# Nanobody mutations at the surface of a ThiS family protein

The target is a ThiS family protein from Planctomycetota. Its binding site combines a strand and loop (residues 23 to 29), the adjoining helix (31 to 39), a second loop (49 to 54) and a short helical stretch (74 and 75).

Target sequence: MKLRVKYTAQLRSAIKRAEEVIDLPDGSPLSALLIHLANRHDSGRPHLLSDAGQAHASLLVVVNESAVSARDASSVQLCDGDVVLLLPPIAGG

Starting nanobody sequence: QVQLVESGGGLVQAGGSLRLSCAASGFTISTAYMYWYRQAPGKEREWVAAINPSGGGTEYADSVKGRFTISRDNAKNTVYLQMNSLKPEDTAVYYCYVDDKIQYWGQGTQVTVSA

Folding the sequences together gives this model.
């Protein structure tokens, strides 16, 4: 499936792009996307994952205009064509 | 060449157990996140479980939590899926998957759970 990922604030600055299309297996959860992005973009990793390799608790994620908690990332199933907006913690920690 | 080879599938009655293995060759899994996915007949492929490189971090789909356990043996370059309390809805082809510098699929192993 193809996903449109949008980066904001210091995450956009660290990765040096506003958005990209990501290809993941059908039925992949949001947590698999965050791990993929961290492996693809080393400079973005501290904003995406905790030291333990789980979704960063301060990361706000919006999937198709619906906010989701990064804590629930493994329970959020993504679909083909989903738009995922990543808002890093600088404003809200 | 890179390969992921699943084994341990088969026919089992509901309530039974199976242990799947995924042997990797052509690369080392020690630094990679490893995943299990499954696909039932006529359904889209779905994620089942993930394990981080050290083995200390695991995640599961809600439908399998408490019944399935993913594990790894980095010395044997192998990932496992212990499946307990199996249900007919667990019937699927189970695929091993790696997403690191490369994205690779195993060829799958069939699990059939009869009522």

Residues are numbered sequentially along each chain, without an antibody numbering scheme. All structures and effects on binding are computed, not measured.

At the start, binder Y37, Y97 and W105 surround target P25, while binder W47 lies against target P29 and S74. Binder Y33 contacts target I35 and G53, and binder D99 hydrogen-bonds to target H36 and N39. Each step mutates the binder in the best design so far and is compared with that design.

## 1. Y33H + N52T + T58G

Computed binding goes up sharply, and all three mutations are carried forward. In CDR1, H33 keeps the tyrosine's contact with target I35 and its hydrogen bond to the G53 backbone, and now also rests against G53. In CDR2, T52 only grazes the target and position 58 stays out of contact. Binder Y35 gains target A32 and binder K101 forms a salt bridge with target D42, while binder E59 and Q103 lose hydrogen bonds. The smaller ring may fit better beside the loop, but no mutation is isolated.

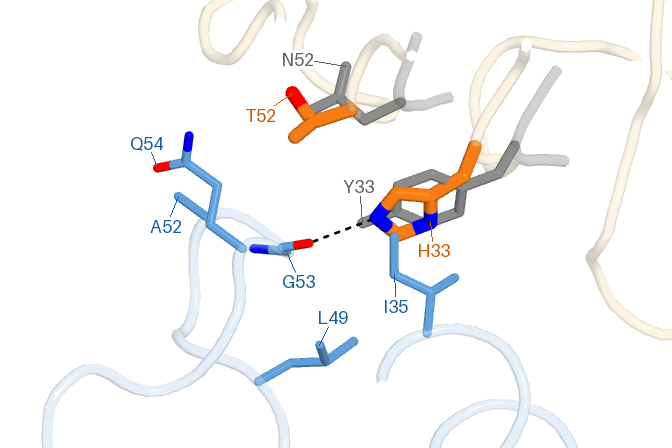
Y33H + N52T near target I35, A52, G53 and Q54, with old side chains gray, new ones orange and target residues blue. These views use one predicted model apiece and draw its polar contacts as dashes; the text goes by what most predictions agree on, which may be fewer bonds.

## 2. Y35L + S54K + E59F

The modelled interface deteriorates greatly. In CDR1, leucine gives up the tyrosine's contact with target A32. In CDR2, K54 forms a salt bridge with target D42, and F59 leaves target S74 for I35, L49 and G53. The binder shifts and its H33 loses target G53, so the new contacts may come at the expense of the earlier fit.

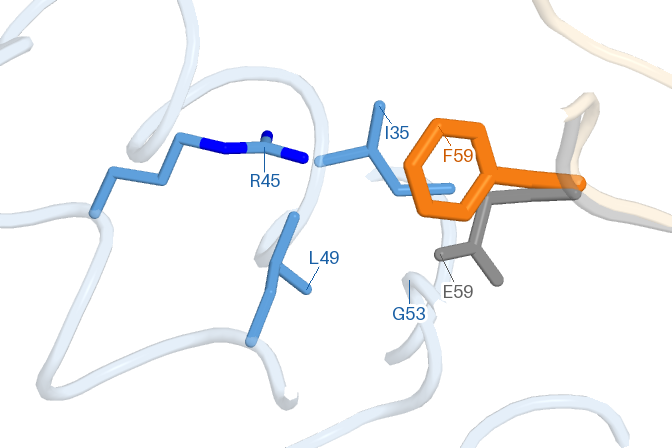
E59F near target I35, L49 and G53, with the old binder laid onto the new pose.

## 3. E59Q + D99Y + K101R

Computed binding goes down steeply, and no reliable pose emerges. In CDR3, D99 previously bonded to target H36 and N39, and K101 to N39 and D42. Swapping the small aspartate for a bulky ring could disrupt this polar cluster, although the other mutations may contribute.

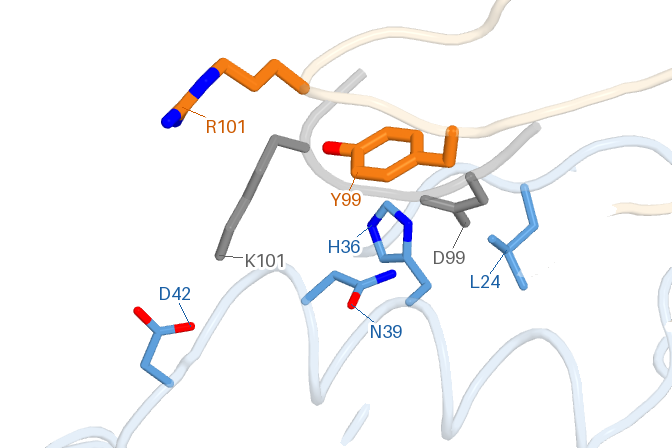
D99Y + K101R laid onto the earlier pose, near target H36, N39 and D42.

## 4. Q103F

This variant is predicted to bind more weakly. The CDR3 glutamine only brushes target H36, whereas phenylalanine lies against it. That added contact leaves the decline unexplained.

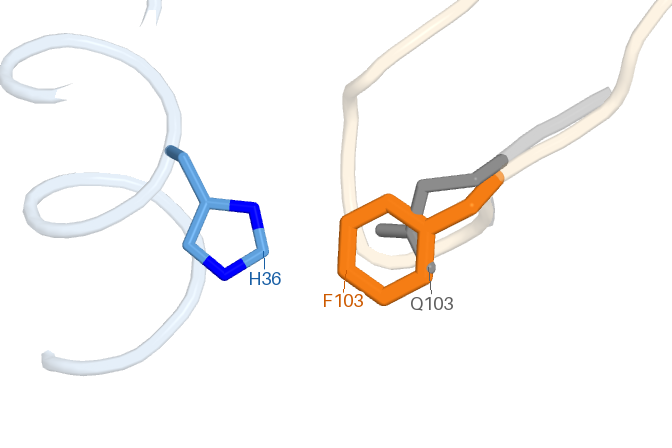
Q103F beside target H36.

## 5. H33Y + S54G + D100Y

The modelled interface deteriorates markedly. The restored Y33 touches target I35, N39 and L49 but lacks histidine's contact and hydrogen bond with G53. Binder positions 54 and 100 lose their faint contacts, and binder K101 loses its bond to target N39. The result is consistent with histidine suiting position 33, without isolating it.

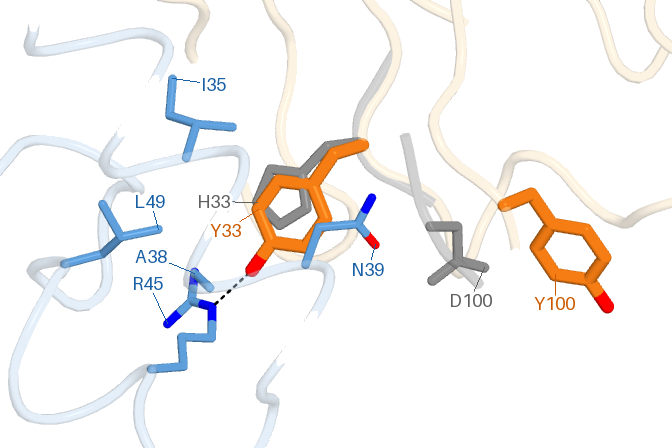
H33Y + D100Y near target I35, N39 and L49, with the old binder laid onto the new pose.

## 6. D99Q + D100N + Q103G

Binding is predicted to be much weaker, and the binder cannot be placed with confidence. Of these CDR3 residues, only D99 had substantial contacts, with target H36 and N39. Its replacement is a plausible cause, though the loop also loses the charge of D100.

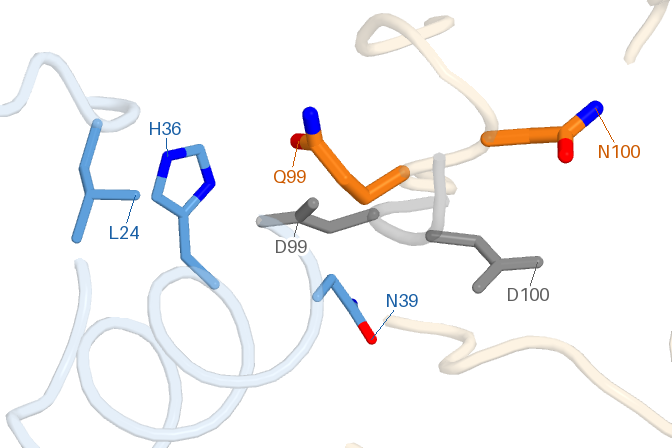
D99Q + D100N laid onto the earlier pose, near target H36 and N39.

## 7. E59D + Y97M + D100Q

Computed binding goes down. Binder D59 still reaches target S74, but M97 loses the tyrosine's contact with target P25, and Q100 makes no lasting contact. Binder K101 loses both polar links, while W47 and Q103 gain contacts. Aromatic rings stack well against proline, so removing one may be part of the cost.

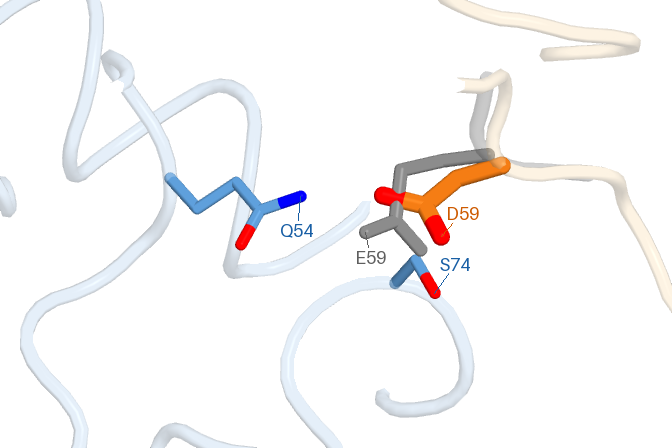
E59D near target Q54 and S74.

## 8. H33E + T52V + D99N

A much weaker interaction is predicted, with an uncertain pose. Glutamate puts a charge where binder H33 met hydrophobic target I35, and valine removes the hydroxyl at binder position 52. Asparagine keeps the size of D99 but drops the charge that may strengthen its bond to target H36. Any of these could contribute.

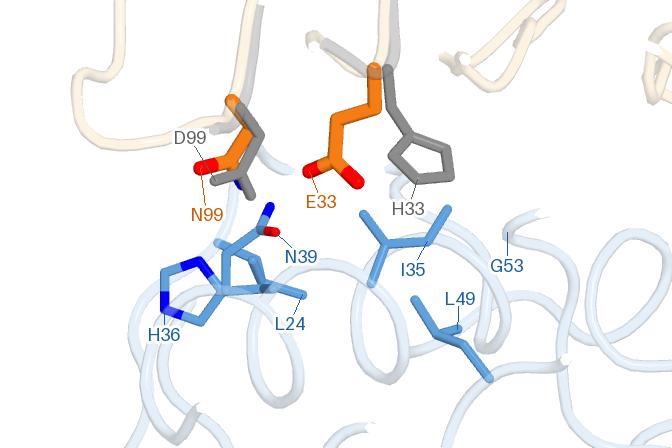
H33E + D99N laid onto the earlier pose, near target I35, H36, N39 and G53.

## 9. I102G

The modelled interface deteriorates, although neither residue at this CDR3 position holds a contact with the target. Binder K101 loses its bond to the target N39 backbone, and binder Q103 gains one to the target D23 backbone. Glycine probably acts indirectly, by changing the loop's shape or flexibility.

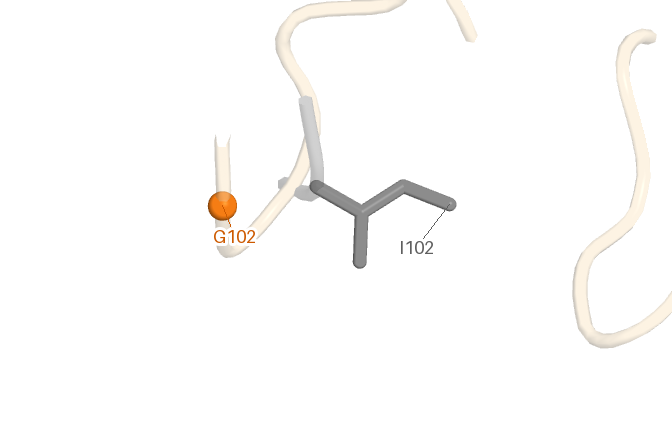
I102G, with no target residue close enough to be drawn.

## 10. Q103H

Computed binding goes down sharply, leaving no dependable pose. The original glutamine only skims target H36, so the known contacts do not account for such a large effect.

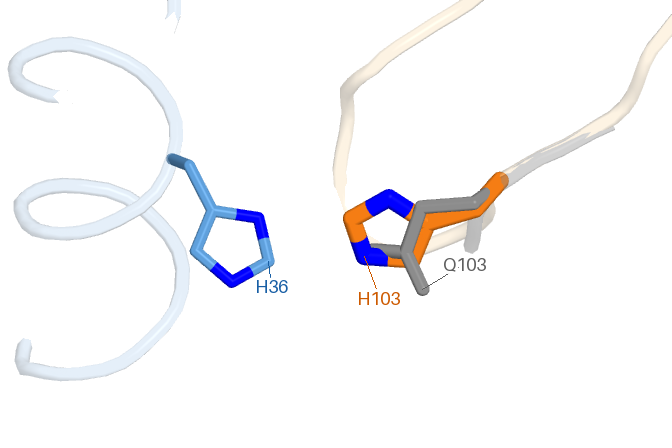
Q103H beside target H36.

## 11. E59R

This variant is predicted to bind far more weakly, and its placement is unresolved. The CDR2 glutamate rested against target S74. Arginine is longer and reverses the charge, and either property might be unsuitable here.

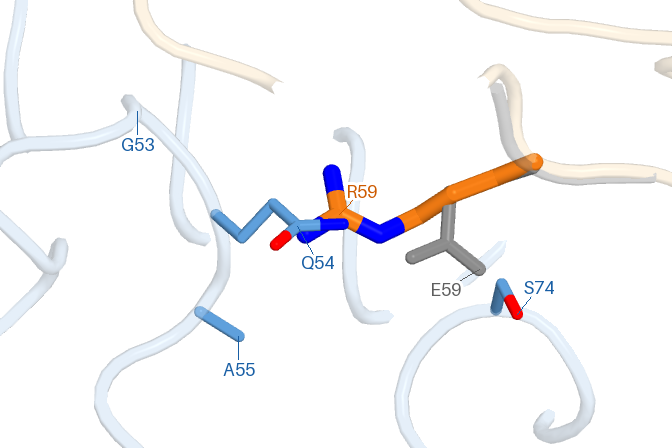
E59R laid onto the earlier pose, near target G53, Q54 and S74.

## 12. H33Y + T52K + I102G

Computed binding goes down. Binder Y33 keeps target I35 but again lacks the hydrogen bond to G53, and the new contact between binder K52 and target G53 apparently does not compensate. G102 remains out of contact and, as in step 9, the bond from binder K101 to target N39 disappears.

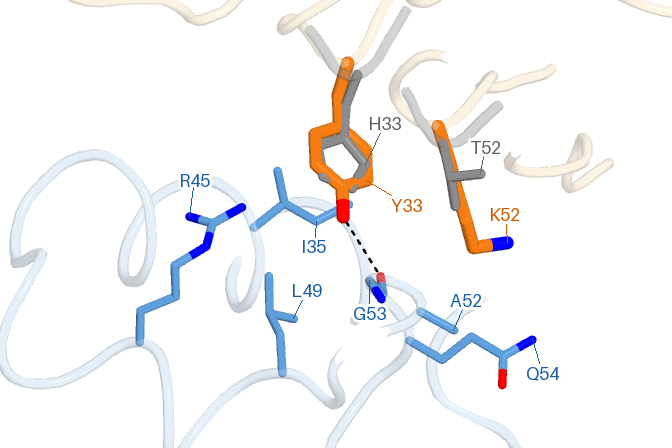
H33Y + T52K near target I35, A52, G53 and Q54.

## 13. E59K + D99G + D100N

Predicted binding weakens greatly, with no well-defined pose. Glycine removes the side chain that met target H36, while lysine reverses the charge beside target S74. Because a positive residue at binder position 59 is enough to unsettle the pose in step 11, the loss cannot be assigned to D99G.

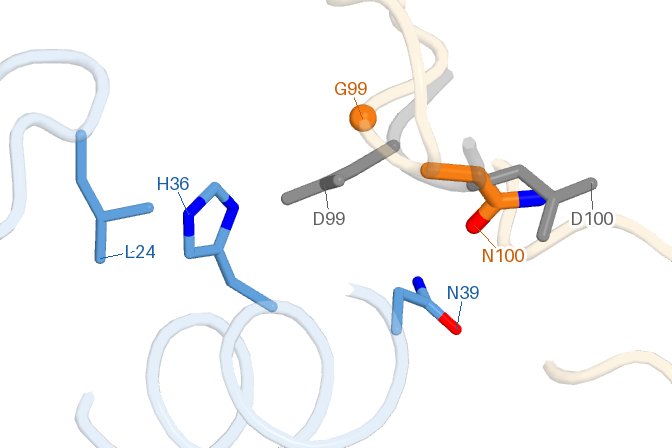
D99G + D100N laid onto the earlier pose, near target H36 and N39.

## 14. G57V

The modelled interface improves, and the mutation is carried forward. The CDR2 glycine hardly reaches target Q54, whereas valine sits against it. A small branched side chain probably fills space left open beside this target loop.

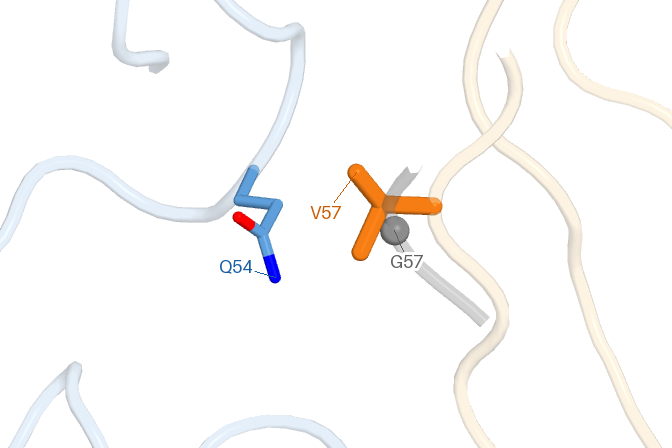
G57V beside target Q54.

## 15. H33F + D99R + K101Q

Computed binding goes down steeply, and the pose becomes uncertain. At binder position 33, phenylalanine has no polar atom to bond with the target G53 backbone. Arginine reverses the charge facing target H36, and glutamine cannot form a salt bridge with target D42. These effects cannot be separated.

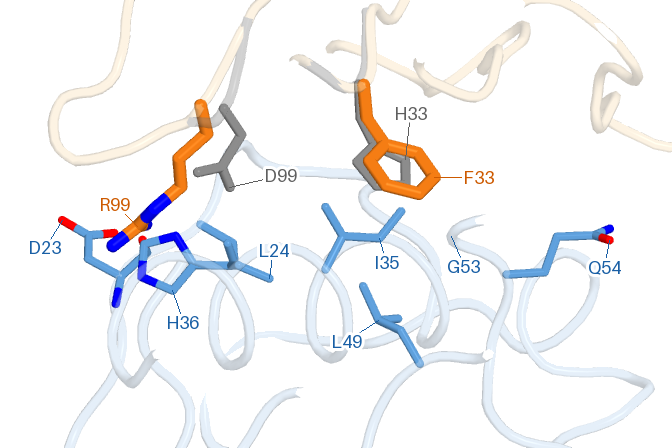
H33F + D99R laid onto the earlier pose, near target I35, H36 and G53.

## 16. Y97F + I102G + Q103F

This variant is predicted to bind more tightly and becomes the best design so far. F97 preserves the ring against target P25, and G102 stays out of contact. F103, which met only target H36 in step 4, now spans D23, L24, P25 and H36. The gain comes despite binder K101 losing its links to target N39 and D42.

I102G and Q103F each lower computed binding alone, so context matters. Glycine may let the loop seat F103 more fully, but Y97F and the inherited V57 could also play a part.

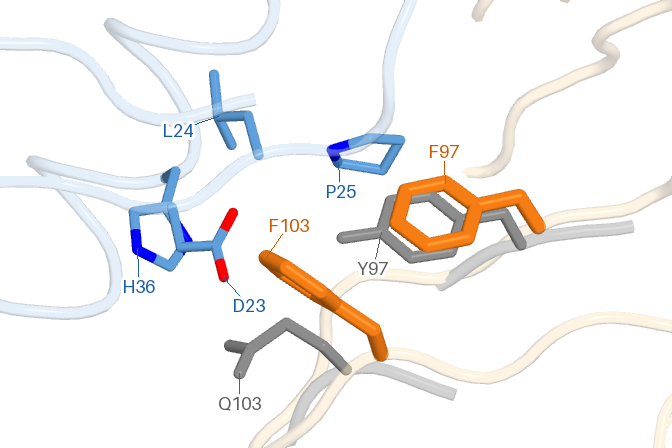
Y97F + Q103F near target D23, L24, P25 and H36.

## 17. Y35W + T52A + P53F

The modelled interface deteriorates greatly. Binder W35 adds target I35 to its A32 contact, and binder F53 takes over the target G53 contact that T52A gives up. Binder S54 gains a bond to target A52, but hydrogen bonds from binder E59 to target Q54 and binder D62 to target S75 disappear. The larger rings or the loss of proline may displace CDR2.

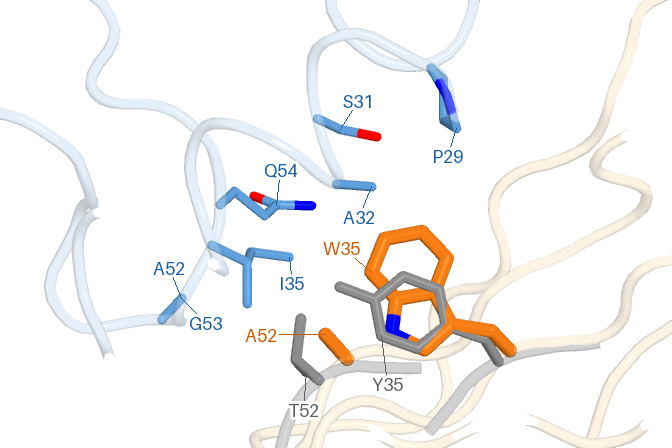
Y35W + T52A near target A32, I35, A52 and G53.

## The resulting design and what the target favors

The best design overall comes from step 16 and carries Y33H + N52T + G57V + T58G + Y97F + I102G + Q103F. It is predicted to bind far more tightly than the starting nanobody, with a confidently modelled interface.

Final sequence: QVQLVESGGGLVQAGGSLRLSCAASGFTISTAHMYWYRQAPGKEREWVAAITPSGGVGEYADSVKGRFTISRDNAKNTVYLQMNSLKPEDTAVYYCFVDDKGFYWGQGTQVTVSA

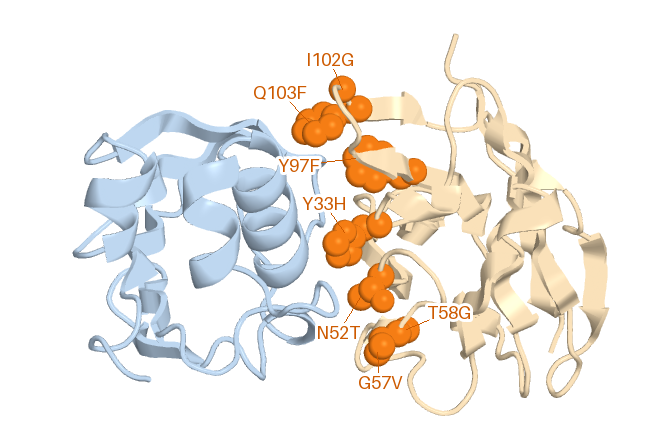
The final complex, with the target pale blue, the binder pale orange and side chains that differ from the start as orange spheres.

The predictions favor aromatic rings around target P25, supplied by binder Y37, F97, F103 and W105, with F103 favored only alongside F97 and G102. Binder W47 covers target P29 and S74, and binder Y35 meets target A32. Along the target's second loop, the favored combination is histidine at binder position 33, bonded to the G53 backbone, with compact T52 and V57 against target G53 and Q54.

Acidic binder residues supply polar contacts: D99 to target H36 and, through its backbone, N39; E59 to target Q54; and D62 to target S75. Every variant replacing D99 loses a reliable pose, though none changes it alone.

The predictions argue against replacing D99, placing a positive charge at binder position 59 or histidine at 103, and combining bulky replacements at 35 and 53. Extra contacts alone are a poor guide, since several variants gain them while computed binding goes down.